Side-chain edits in a nanobody designed against YojE

The target is YojE from Bacillales.

Target sequence: MEKENVNYQQLLEEYRSIWNNRLLTAKDQTSEETLIQAIKRELLDENSHPRIRKDKYEKFYSAVKRVTASQISNESKVKFIEMHIEMMEEIS

Starting nanobody, numbered sequentially along its chain: EVQLVESGGGLVQAGGSLGLSCSASGLTFRRHPMGWYRQAPGKQREFVARIGIYGDTKYADTVKGRFTISRDNAKNTVYLQMNSLKPEDTAVYYCSSINYLDEEYWGQGTLVTVSS

The two are predicted to dock like this:
């Protein structure tokens, strides 16, 4: 078994703190899914008007900088960066 | 074409157990969150359990501790193990995949009847 025992509720709390975002989890949504959706929304700059949206590579660079500068564990930093890379592959 | 096909439904006595499975085709299964919903006659469809692509799970309060969702990515299959069944669990159970790209797929449903 190569999988880890990742605590997605903890990762979601860390994301909320780092991004200053009170992401709400839907009643039928896992913490993992809430986090994935937040990462997608951020990378696609979905809260901005379409005409002024930053491109996903600029957003990705900014996200990595923000994560690496944060005060969370290295294990969490690695997991966040992995999730952002995987999302970039999905939205490409 | 995406297809989700449920199986394992049937008649079971209260207090008994039943396992459901849902086979998926036409999608990259490991990349899709999977879930179970149920609908009793005359009622709205309700959430039962959900499993993410990294294996995180969530359960409705009414089934927590009694039901277990799992997935086998090698077999493109999601499972729902239902223990300590109650008559209130009687419903048509639907397999679903609703991902972060708003792609939404549903199975045709399998009937579970729990007799007292």
């Amino acid at each position: 078994m190569e999988k880890e025992n990742v605590n997605y509720q903890q990762l979601l709390e860390e994301y909320r703190s780092i991004w200053n975002n009170r992401l709400l989890t839907a009643k039928d949504q896992t913490s993992e899914e809430t986090l994935i959706q937040a990462i997608k929304r951020e990378l696609l700059d979905e809260n901005s008007h379409p005409r002024i949206r930053k491109d996903k590579y600029e957003k990705f660079y900014s996200a990595v900088k923000r994560v690496t500068a944060s005060q969370i564990s290295n294990e969490s930093k690695v997991k966040f960066i992995e999730m952002h890379i995987e999302m970039m592959e999905e939205i490409s | 074409e995406v297809q989700l096909v449920e199986s394992g439904g049937g008649l079971v006595q209260a207090g008994g157990s039943l396992g459901l499975s849902c086979s998926a085709s036409g999608l990259t299964f490991r990349r899709h969150p999977m879930g179970w919903y149920r609908q009793a006659p005359g009622k709205q469809r309700e959430f039962v359990a959900r499993i993410g692509i990294y294996g995180d799970t969530k359960y409705a309060d009414t089934v927590k501790g009694r039901f277990t969702i799992s997935r086998d990515n090698a077999k493109n299959t999601v499972y729902l193990q239902m223990n300590s069944l109650k008559p209130e669990d009687t419903a048509v159970y639907y397999c679903s995949s609703i991902n972060y790209l708003d792609e939404e797929y549903w199975g045709q449903g399998t009937l579970v009847t729990v007799s007292s």

All structures and binding effects described here are model predictions, not experimental findings.

The edit P33N, in the nanobody's CDR1, is predicted to tighten binding. Both proline and asparagine pack against target E33, while binder Y100 gains a hydrogen bond to the backbone of target E90 and loses contact with I36. A small polar amide may suit the neighboring carboxylate better than a proline ring, though no new bond shows this. The variant becomes the running best.

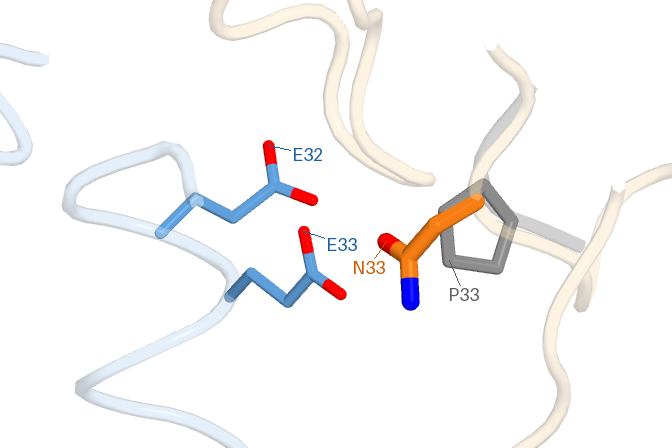
P33N beside target E32 and E33, with the old side chain in gray, the new one in orange and target residues in blue. Only one of the repeated predictions is pictured each time, with dashes for its possible hydrogen bonds; some don't hold up in repeat predictions, and the text doesn't count them.

G52K/T57S, in CDR2, scores far below the running best and yields no reliable model of the complex. Binder G52 only grazes target T30 and E32, and T57 grazes T30. Lysine may be too long for the space at 52, despite the acids nearby, but the two edits cannot be separated.

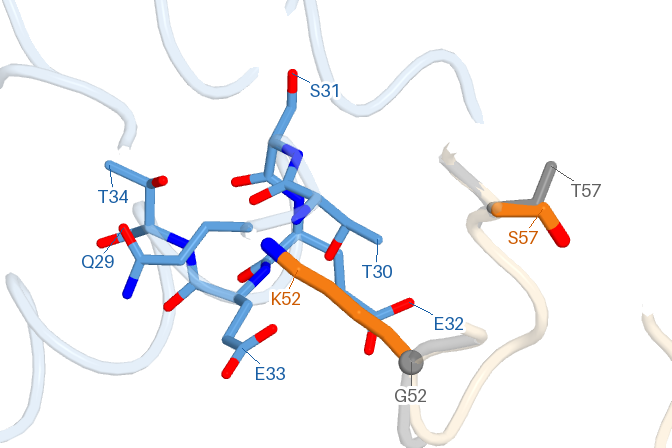
G52K/T57S overlaid on the earlier pose, near target T30, E32 and E33.

With G52A/Y54H, computed binding goes up sharply. Alanine's methyl group packs against target E32 and E33, where glycine made little contact. Histidine gives up tyrosine's packing on target Y8, I36 and M83, but still hydrogen-bonds to E86 and, through its backbone, to E32. Filling a small gap at 52 while keeping those bonds plausibly explains the gain. Both edits are carried forward.

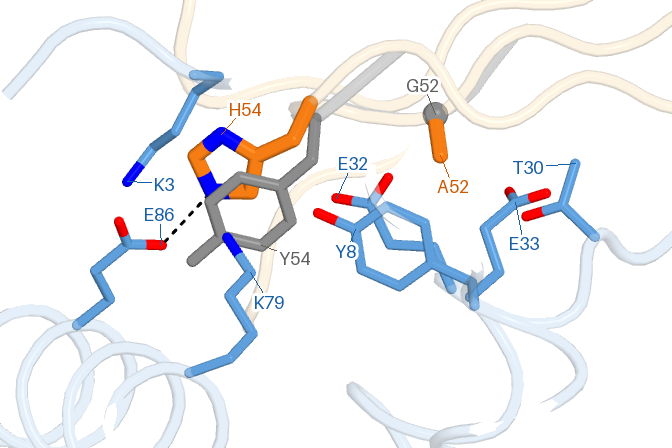
G52A/Y54H with target Y8, T30, E32, E33 and E86.

R31L/A52G/Y100F/D102R is predicted to destabilize the complex greatly, and its placement is uncertain. The edits remove the charge with which binder R31 pairs with target E89 and E90, the methyl at 52, and the hydroxyl with which Y100 bonds to E86. They also put a positive charge where D102 forms a salt bridge with target K40. Any of these could contribute.

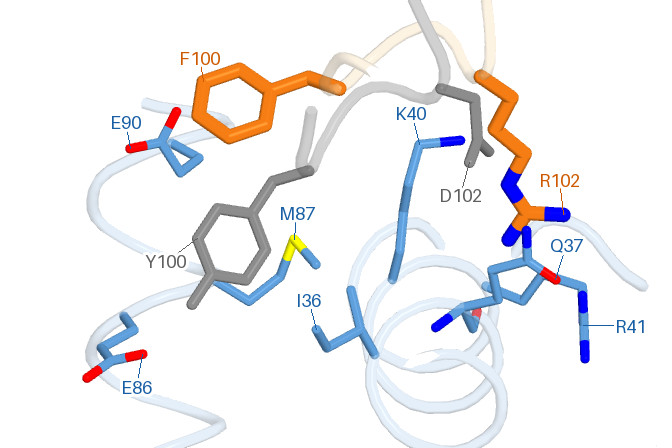
Y100F and D102R overlaid on the earlier pose, near target Q37, K40, E86 and E90.

R31K/T57I/Y100M/D102N scores above the running best and replaces it. Lysine keeps the salt bridge to target E90, though not to E89, and position 57 still only brushes T30. In CDR3, methionine packs on target I36, E86, M87 and E90, and its backbone hydrogen-bonds to Q37. N102 rests against Q37 without aspartate's salt bridge to K40, and binder L101 shifts from target I91 to K40. A flexible, nonpolar methionine seems well suited to the I36 and M87 patch, but the credit belongs to the four edits together.

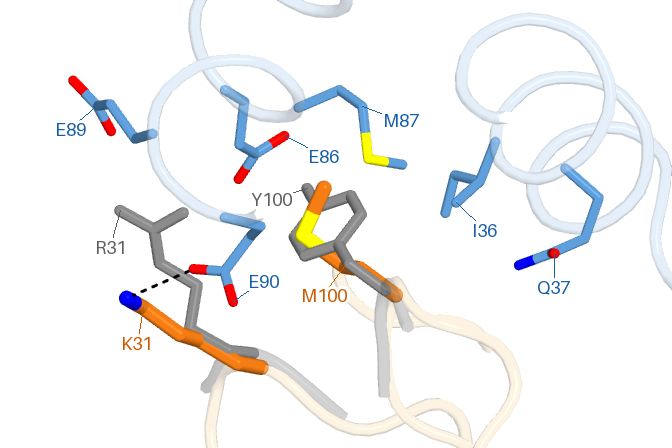
R31K and Y100M with target I36, Q37, M87, E89 and E90.

Computed binding falls steeply with K58T/N99Q/M100Y/L101D, for which no dependable pose emerges. Binder K58 hydrogen-bonds to the backbone of target A26, K27 and Q29, a loop that threonine is probably too short to reach. The variant also replaces the residues packed on target M87 and K40, and lengthens N99, which skims Q37. Tyrosine was accommodated at 100 earlier, so the other edits are likelier causes.

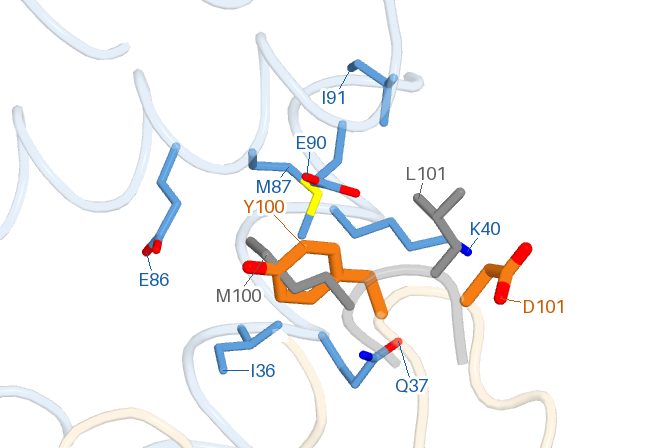
M100Y and L101D overlaid on the earlier pose, near target I36, K40, M87 and E90.

H54W scores about level with the running best, which keeps its histidine. Tryptophan loses the hydrogen bond to target E86 but spreads over I36, K79, M83 and E86 as well as E32, and binder R30 gains a salt bridge to E86. These additions may roughly offset the lost bond.

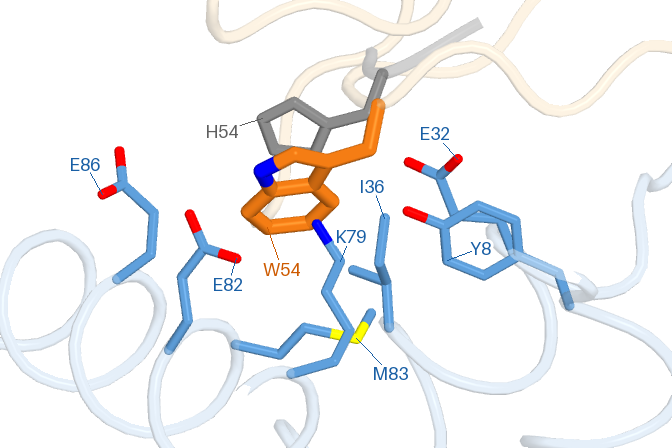
H54W with target E32, I36, K79, M83 and E86.

A52V/I57T/N99D/L101W is predicted to bind much more weakly, with no trustworthy pose. Branched valine may crowd target E32 where alanine fits, and tryptophan adds considerable bulk where leucine lies against target K40. Binder positions 57 and 99 make only glancing contact beforehand, and no single cause can be assigned.

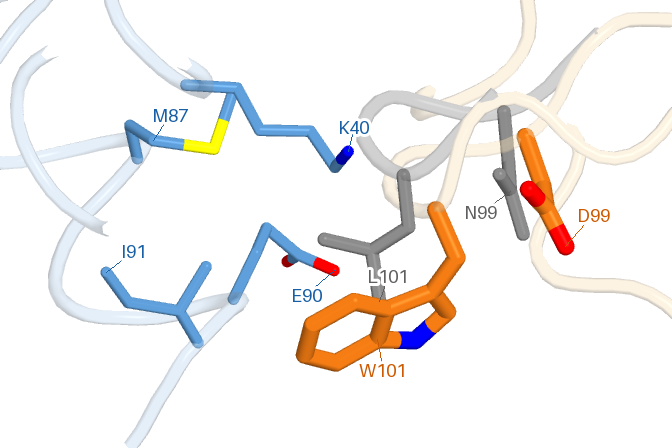
N99D and L101W overlaid on the earlier pose, near target K40, M87, E90 and I91.

N33D/D56N/I57L/L101S also scores far below the running best and cannot be placed with confidence. Binder D56 packs on target Y8, T30 and E32 and hydrogen-bonds to the backbone of S31 and E32. Asparagine swaps one of its acceptor oxygens for a donor, which could disturb that arrangement. The variant also sets an acid beside target E33 and shortens the side chain resting on K40.

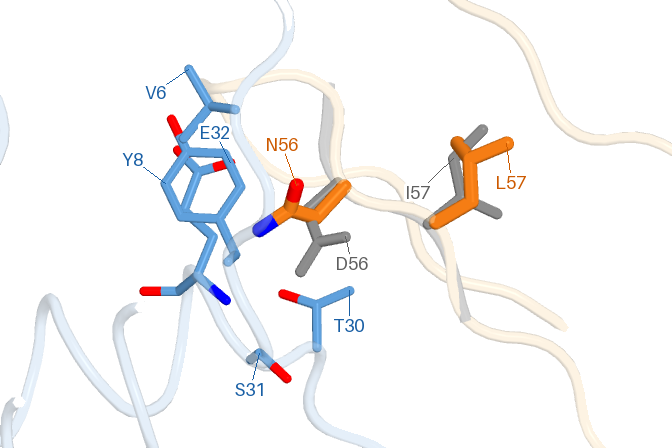
D56N and I57L overlaid on the earlier pose, near target Y8, T30, S31 and E32.

For N33D/A52V, computed binding drops a long way, again without a credible pose. The original binder residues lie against target E33 and E32, respectively. Charge repulsion at 33 and crowding at 52 are both reasonable explanations. Each edit has appeared in an earlier low-scoring variant, but neither is tested alone.

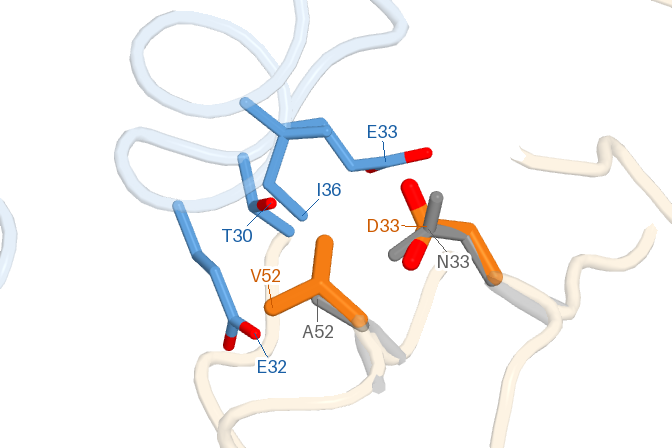
N33D/A52V overlaid on the earlier pose, near target E32, E33 and I36.

A52G by itself is predicted to destabilize the complex severely. Packing on target E32 dwindles to a light touch, and small gains elsewhere, including a hydrogen bond from binder R50 to the backbone of target D28, do not compensate. This isolates the value of alanine's methyl, which probably fills a gap and may also steady CDR2.

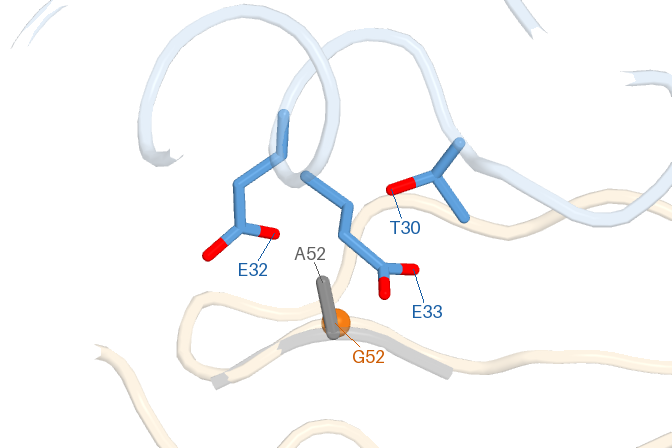
A52G with target T30, E32 and E33.

R50K/K58P scores far below the running best, and the model settles on no firm pose. Binder R50 packs on target E33 and forms a salt bridge with it; lysine keeps the charge but has less reach and lacks the broad guanidinium group. Proline cannot supply K58's hydrogen bonds to the target loop and may distort the binder's backbone. Either loss could matter.

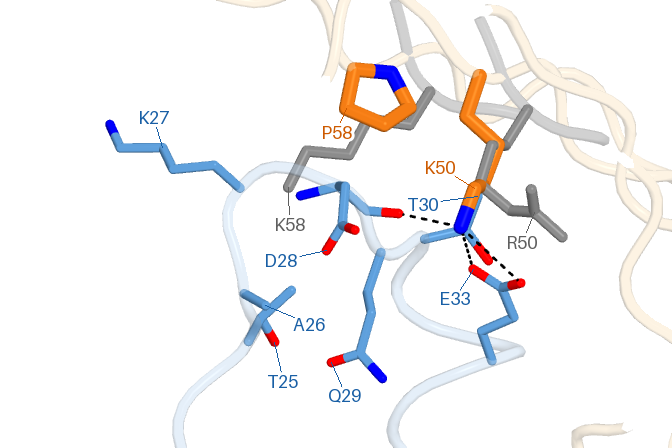
R50K/K58P with target A26, K27, Q29, T30 and E33.

H54Y/I57L is predicted to bind more weakly. Tyrosine keeps the hydrogen bonds to target E32 and E86 and adds packing on Y8 and I36, while binder M100 loses its contact with I36. Leucine, like isoleucine, hardly meets target T30. The result hints that histidine is preferable to tyrosine, though the contacts give no clear reason and I57L may share the cost.

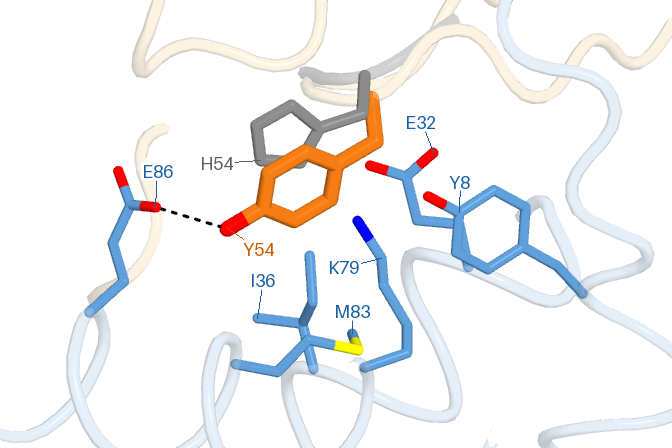
H54Y with target Y8, E32, I36 and E86.

Computed binding goes down markedly with N33V/H54R/I57V/N102I. Arginine forms a salt bridge with target E86 but also approaches the like charge of K79. V33 still packs on target E33, now without a polar group, V57 remains peripheral, and I102 touches Q37 and K40. Binder Y37, R50 and M100 lose packing on target D28, E33 and I36, respectively. The loss may therefore be spread across the interface.

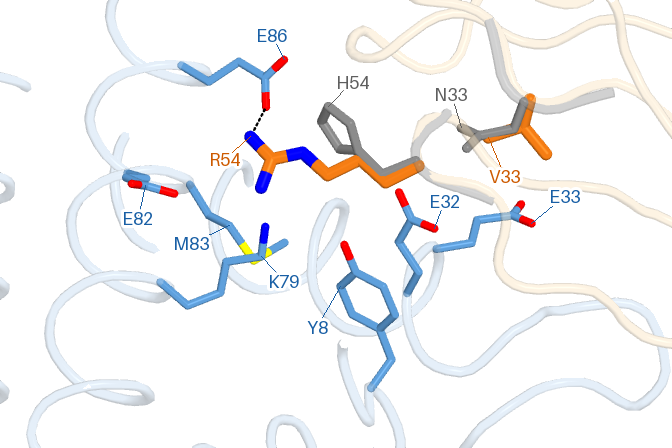
N33V and H54R with target E32, E33, K79 and E86.

H54V scores far below the running best. Valine packs on target Y8 and E32 and keeps the backbone bond to E32, but no longer engages E86, and binder K31 loses packing on target E90. Valine offers neither histidine's hydrogen bond nor tryptophan's broad surface, which may explain why it fares worse than both.

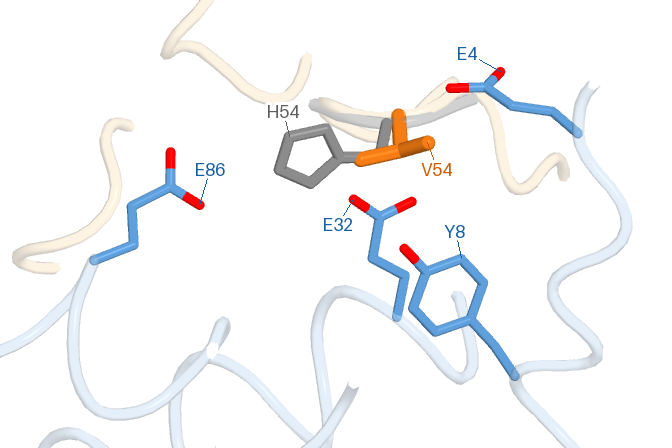
H54V with target Y8, E32 and E86.

N33Y is predicted to bind far more weakly. Tyrosine extends the packing from target E33 to E32 and I36, so the contact pattern does not explain the decline. The ring may be too bulky here, or may shield the two glutamates from water without satisfying them.

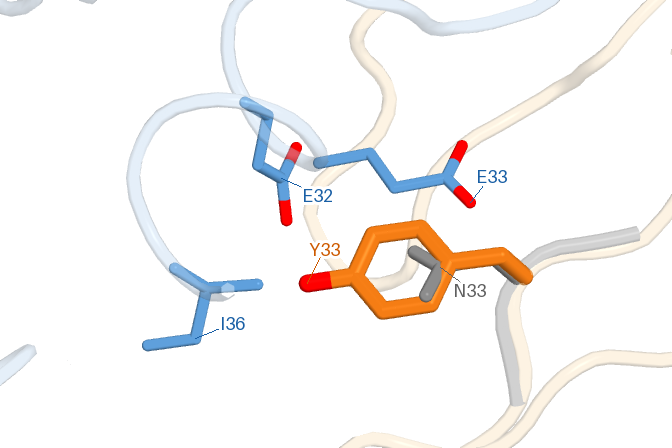
N33Y with target E32, E33 and I36.

The best design overall carries R31K/P33N/G52A/Y54H/T57I/Y100M/D102N. It scores far above the starting nanobody, and its interface is modelled with confidence.

Final sequence: EVQLVESGGGLVQAGGSLGLSCSASGLTFRKHNMGWYRQAPGKQREFVARIAIHGDIKYADTVKGRFTISRDNAKNTVYLQMNSLKPEDTAVYYCSSINMLNEEYWGQGTLVTVSS

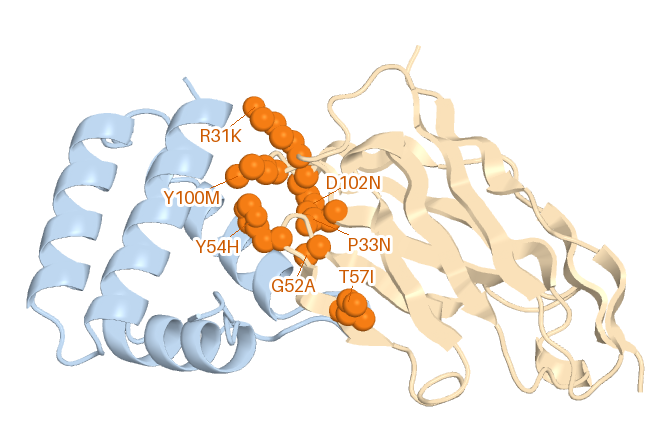
The final complex, with the target in pale blue, the binder in pale orange and side chains that differ from the start as orange spheres.

Against this largely acidic face of YojE, the predictions favor a close fit around target E32 and E33. The best-supported choices, each tested by single edits, are alanine at binder position 52, a small polar asparagine at 33, and histidine or tryptophan at 54 to reach target E86 by hydrogen bonding or broad packing.

Other binder positions carry the modelled interface without having been tested alone. R50 and K31 supply positive charges for target E33 and E90. D56 and K58 hydrogen-bond to the target backbone between A26 and E32, while framework Y37 and F47 cover D28. In CDR3, flexible M100 lies on target I36 and M87, L101 on K40, and neutral N102 on Q37.

The predictions argue against glycine at 52, tyrosine at 33 and valine at 54. With less certainty, since the edits came in groups, they also disfavor side chains larger than alanine at 52, an acid at 33, arginine at 54, and replacing R50, D56, K58 or L101. Extra contact alone does not improve computed binding here; the favored side chains fit the available space and suit the polar groups beside them.